The target is a CdiI immunity protein domain-containing protein from Gammaproteobacteria.

Target sequence: MSNDKLNELLMIINEPKFFDFLLHINIDDALDKRDGDEFEKQWLNSFNKIKNICFPDDCIEIINRIREASFKLSFKVCGDSDISAYISDDFEMISKCLLLNDSECWPLSYLLNRYLKGEFPG

Starting nanobody (VHH) sequence: EVQLVESGGGLVQPGGSLTLSCAASGFKVIIYVTAWYRQAPGKKRELVAGVALLLDPKYMDSVKGRFTISRDNAKNSVYLQMNSLRAEDTAVYYCAAESYRDSDLDYWGQGTLVTVSS

All structures and binding effects described here were inferred by computation rather than observed in experiments.

Variant Y100W, in the binder's CDR3 (numbered sequentially along the chain), was predicted to lower affinity. The tyrosine had rested against target L116 and K117, whereas the tryptophan variant could not be placed reliably on the target. The larger ring may have fitted poorly against these helical residues. The starting design remained the baseline, the best design so far.

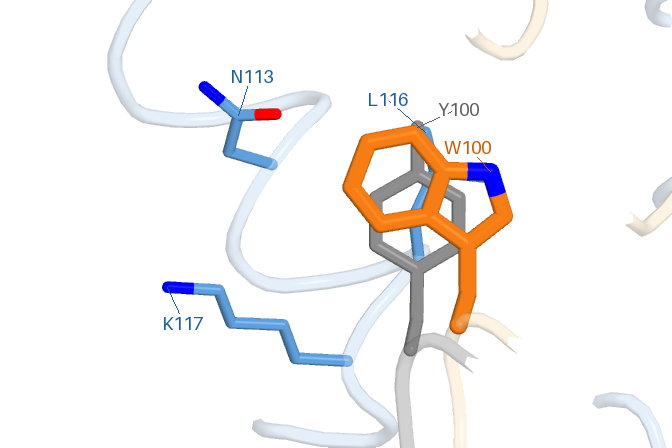
Y100W is shown near target N113, L116 and K117, with the old side chain gray, the new one orange and the target's residues blue. These views use one predicted model apiece and draw its polar contacts as dashes; the text counts only contacts that most of the models share.

I31G/D106T left the binder's predicted hold on the target about as it was. In CDR1, glycine gave up the contact that I31 had made with target E15, while CDR3 position 106 had no consistent partner before or after. Among the shifts elsewhere, binder K28 lost its salt bridge to target E15, and binder R101 traded packing against target F18 for L116. These losses appeared tolerable, but the pair was not kept.

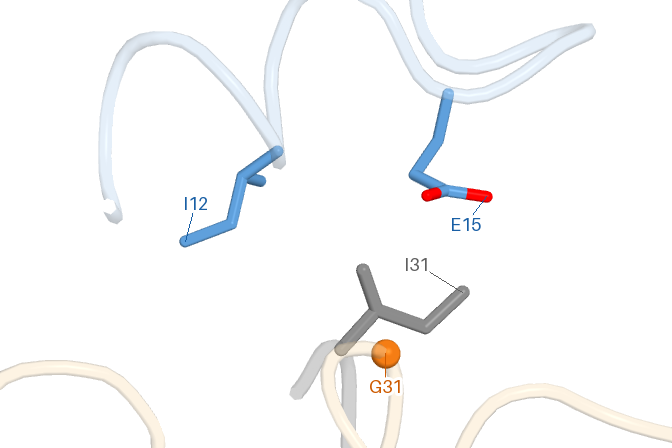
I31G is shown beside target I12 and E15.

With I30V, the modelled association seemed to hold. This CDR1 isoleucine had lain against target E8, M11 and I12. Valine, one carbon smaller, kept E8 and I12 but no longer reached M11, and binder Y100 lost touch with target K117. The remaining packing was apparently enough, and the baseline stayed the same.

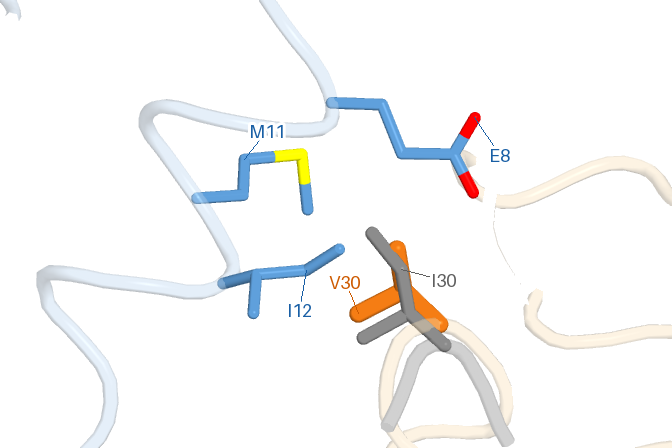
I30V is shown with target E8, M11 and I12.

Variant L53I, in CDR2, was computed to enhance affinity. Both leucine and isoleucine leaned on target L116, so the contacts alone did not explain the gain. Isoleucine is similarly hydrophobic but branches closer to the backbone, which may have improved the fit or steadied the loop. L53I was carried forward as the new baseline.

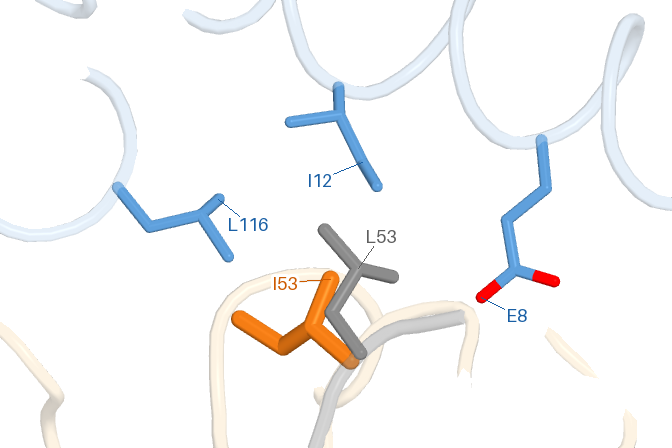
L53I is shown with target E8, I12 and L116.

I30N/I31L left the predicted hold looser than the baseline's. Asparagine only grazed target E8, M11 and I12, where I30 had sat closely. Leucine at 31 preserved that position's contacts with target I12 and E15, and binder L55 picked up target L108. A polar amide facing methionine and isoleucine was a plausible cause of the loss, although neither change was tested alone.

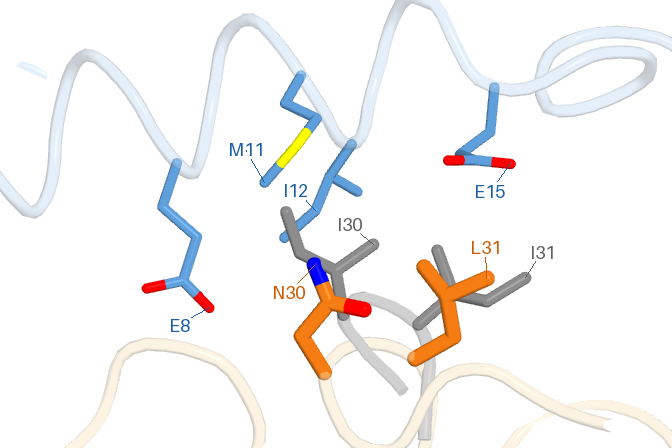
I30N/I31L is shown with target E8, M11, I12 and E15.

With R101W, in CDR3, the computed association seemed to deteriorate sharply. The arginine had hydrogen-bonded to the backbone of target F18, Y115 and L116 while lying against F18, K117 and G118. The tryptophan variant had no dependable bound arrangement. A rigid indole with a single NH probably could not replace a flexible side chain that donates hydrogen bonds in several directions.

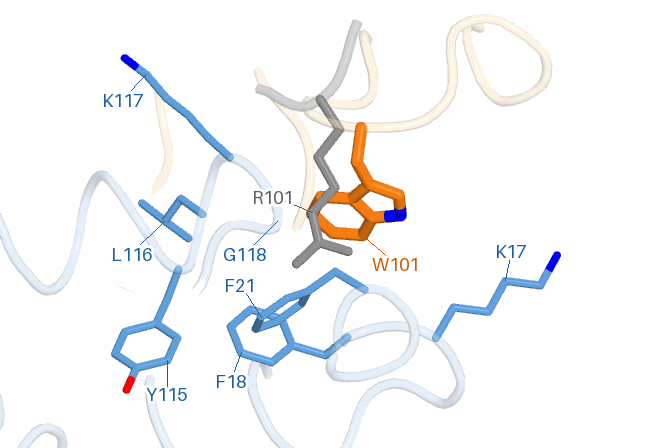
R101W is shown among target K17, F18, F21 and Y115 through G118.

Variant I53D was predicted to lower affinity greatly. Binder I53 had made a hydrophobic contact with target L116, and with aspartate the binder's placement became uncertain. Shielding a carboxylate from water is costly, and a leucine offers no polar partner in return, which likely explained why this position accepted leucine and isoleucine so much more readily.

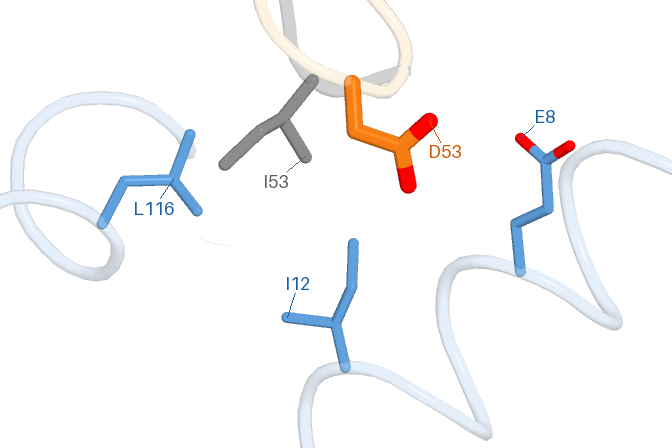
I53D is shown with target E8, I12 and L116.

R101N loosened the binder's modelled hold. Asparagine merely brushed target K117 and made none of arginine's hydrogen bonds to the target backbone. Binder L55 gained a contact with target S103, but binder K28 lost its salt bridge to target E15, and binder L54 parted from target K5. An amide can donate hydrogen bonds, yet this one was probably too short to reach the same acceptors.

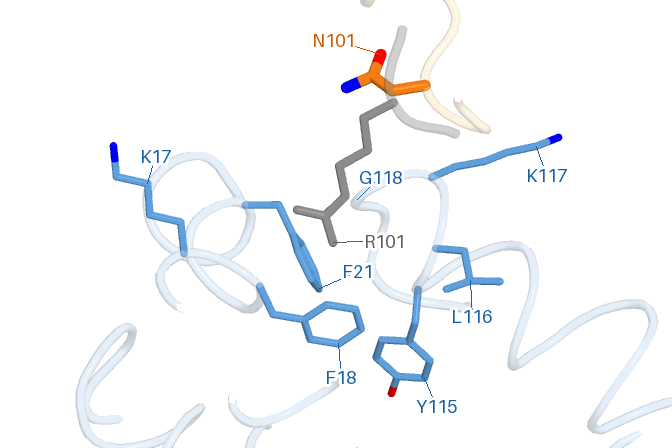
R101N is shown among target K17, F18, F21 and Y115 through G118.

With R101I, the predicted association became much weaker. No trustworthy bound structure emerged, so new contacts could not be assigned. Isoleucine's side chain cannot form the hydrogen bonds that arginine had made to target F18, Y115 and L116, and the result suggested that hydrophobic surface alone was a poor replacement.

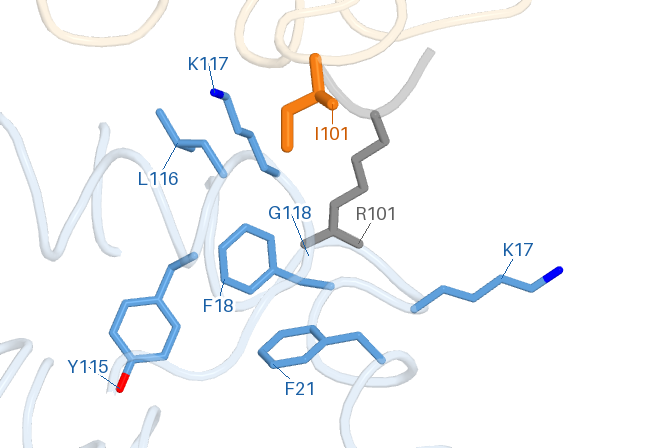
R101I is laid onto the earlier design's pose, among target K17, F18, F21 and Y115 through G118.

Variant R101S was computed to be strongly affinity-lowering. How it would sit on the target was unresolved. Serine is polar, but its hydroxyl stays close to the binder's own backbone, so it presumably supplied neither arginine's distant hydrogen bonds nor its packing along target K117 and G118.

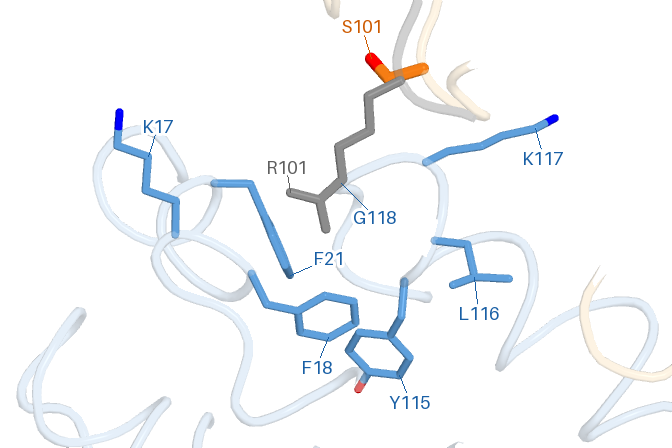
R101S is shown among target K17, F18, F21 and Y115 through G118.

Y100F left the expected hold on the target looser. Phenylalanine still lay against target L116 and K117, as tyrosine had, while binder L54 lost its contact with target K5. The change removed only a hydroxyl, which therefore seemed to matter. That group had shown no hydrogen bond to the target, however, so the local contacts did not reveal why.

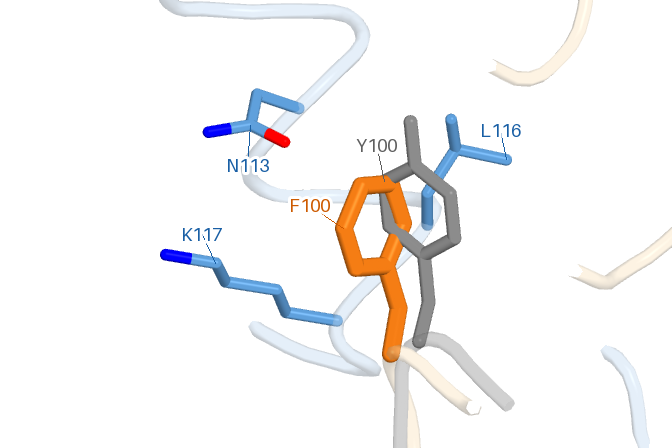
Y100F is shown beside target N113, L116 and K117.

With Y100V/R101F, the modelled association deteriorated severely. The pair removed both the tyrosine ring lying on target L116 and K117 and the arginine bonded to the target backbone, and no convincing complex was obtained. The damage could not be divided between the changes, although the single replacements of binder R101 suggested that losing arginine could have been enough.

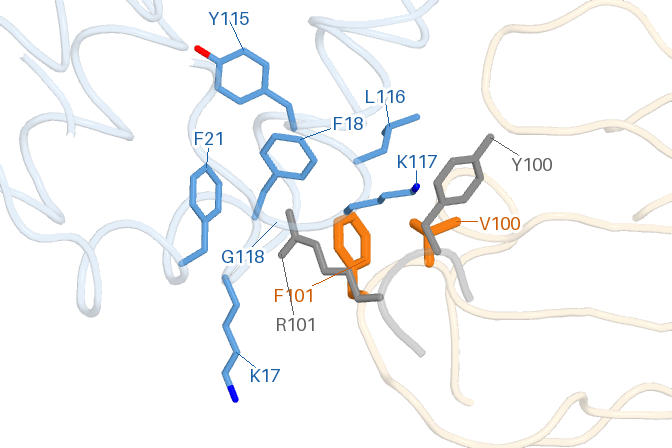
Y100V/R101F is laid onto the earlier design's pose, among target K17, F18, F21 and Y115 through G118.

Variant I31R/Y100R was predicted to reduce affinity by a wide margin. Binder I31 had touched target I12 and E15, and binder Y100 had touched target L116 and K117, but the new side chains could not be located with confidence. Arginine at 31 might in principle pair with E15, whereas at 100 it would bring a positive charge near K117. Repulsion or lost packing may have contributed, but neither change was isolated.

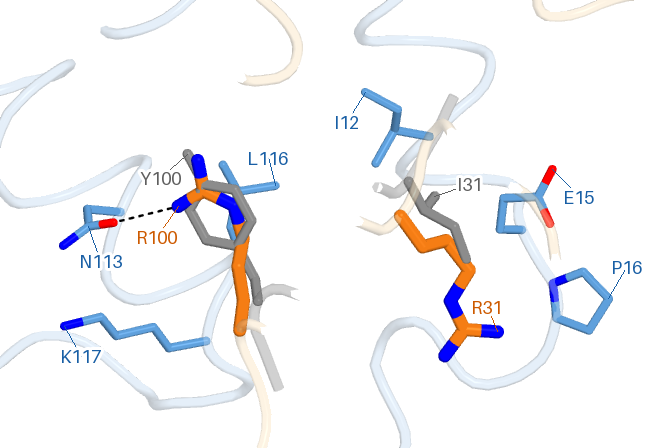
I31R/Y100R is shown with target I12, E15, P16, N113, L116 and K117.

R101T left the computed hold far looser than the baseline's. The variant had no well-defined position on the target. Threonine is short and branched, and it probably could not reach the backbone of target F18, Y115 and L116. Aromatic, aliphatic and small polar replacements had all fallen short, pointing to a need for arginine's combination of length, charge and hydrogen-bond donors.

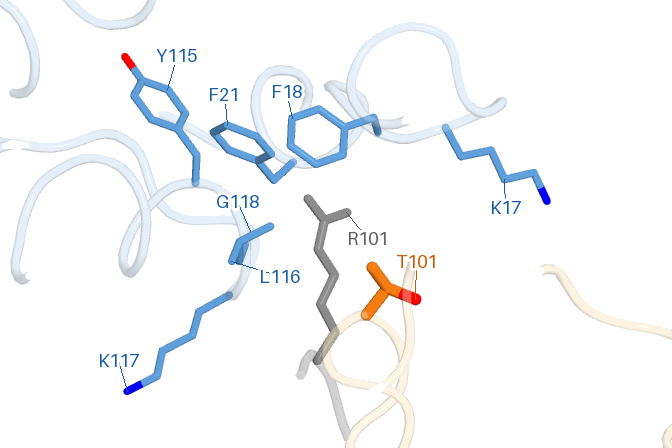
R101T is laid onto the earlier design's pose, among target K17, F18, F21 and Y115 through G118.

With K28H/L54F, the predicted association seemed to improve. In CDR1, histidine stayed against target E15 and replaced lysine's salt bridge with a hydrogen bond. In CDR2, phenylalanine occupied the same patch as leucine, formed by target K5, E8, L9, I12, L98 and L112, while a salt bridge between binder D56 and target K5 disappeared. The larger ring may have filled this mostly hydrophobic site more completely, but the gain could not be credited to either change alone. Both joined L53I in the baseline.

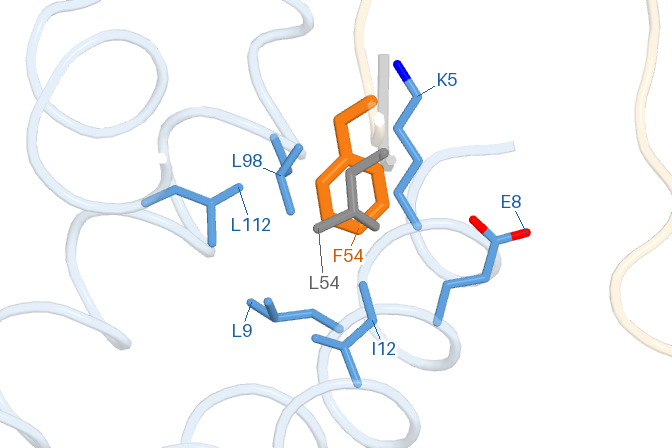
L54F is shown with target K5, E8, L9, I12, L98 and L112.

Variant I30R was modelled as affinity-preserving. Arginine kept isoleucine's contacts with target E8, M11, I12 and E15 and added salt bridges to both glutamates, while binder N73 settled against E8. Its long hydrocarbon stem apparently stood in for isoleucine, and the cost of dehydrating and ordering the charged groups may have cancelled their attraction. With no net gain, the baseline kept I30.

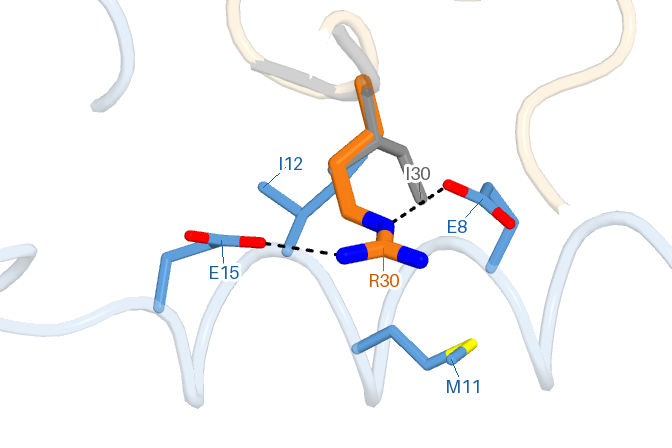
I30R is shown with target E8, M11, I12 and E15.

V33T/Y100V left the predicted hold much looser. CDR1 position 33 made no lasting target contact with either side chain. At 100, valine retained target K117 but lost L116. Binder I31 also slipped away from target E15, although binder R101 gained packing against target F18. Loss of the tyrosine ring was a likely contributor, but an indirect effect of V33T on the binder's shape could not be excluded. The pair was not kept.

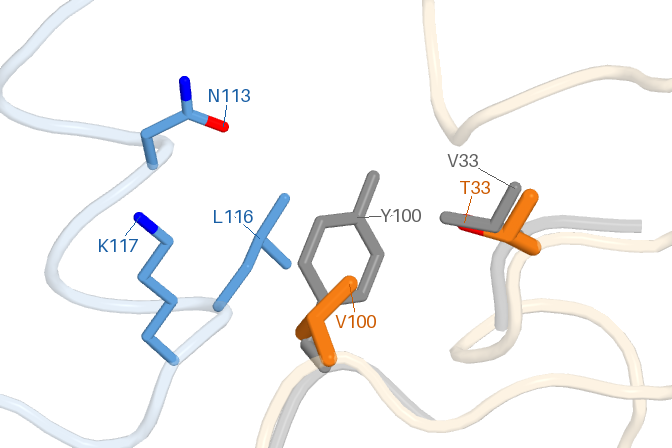
V33T/Y100V is shown with target N113, L116 and K117.

The best design overall was K28H/L53I/L54F. It was predicted to bind far better than the starting nanobody, with moderate confidence in its modelled interface.

Final sequence: EVQLVESGGGLVQPGGSLTLSCAASGFHVIIYVTAWYRQAPGKKRELVAGVAIFLDPKYMDSVKGRFTISRDNAKNSVYLQMNSLRAEDTAVYYCAAESYRDSDLDYWGQGTLVTVSS

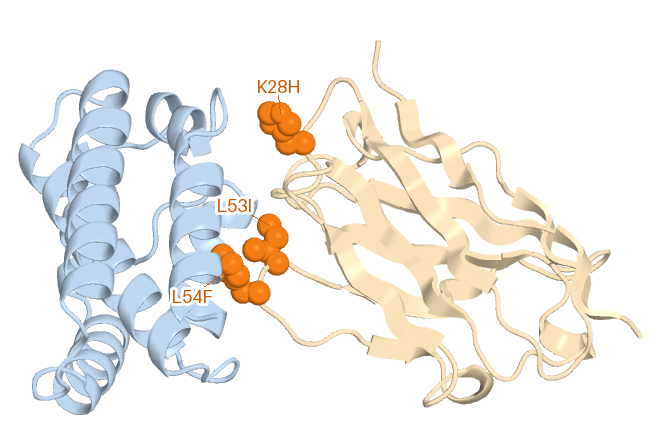
The whole final complex is shown with the target pale blue, the binder pale orange and the side chains changed by K28H/L53I/L54F as orange spheres.

Against this target, the predictions favored keeping Y100 and R101 in CDR3. Arginine reached the backbone of target F18, Y115 and L116, and every replacement lowered predicted affinity, usually by a large amount. Tyrosine covered target L116 and K117, where even phenylalanine and tryptophan fared worse.

In CDR2, the predictions favored hydrophobic side chains: isoleucine at 53 against target L116, and phenylalanine at 54 in the patch around target L9, I12, L98 and L112. The support for F54 came only in combination with binder H28, which hydrogen-bonded to target E15. Framework residue N73 added a hydrogen bond to target E8 but was never varied.

CDR1 appeared more permissive. Position 30 accepted isoleucine, valine or arginine, all able to lie against target E8 and I12, and position 31 tolerated glycine in one paired variant. Extra salt bridges from position 30 brought no predicted advantage. The changes the predictions disfavored were replacing R101 or Y100, putting a negative charge at 53 and, less certainly, placing a short polar side chain at 30.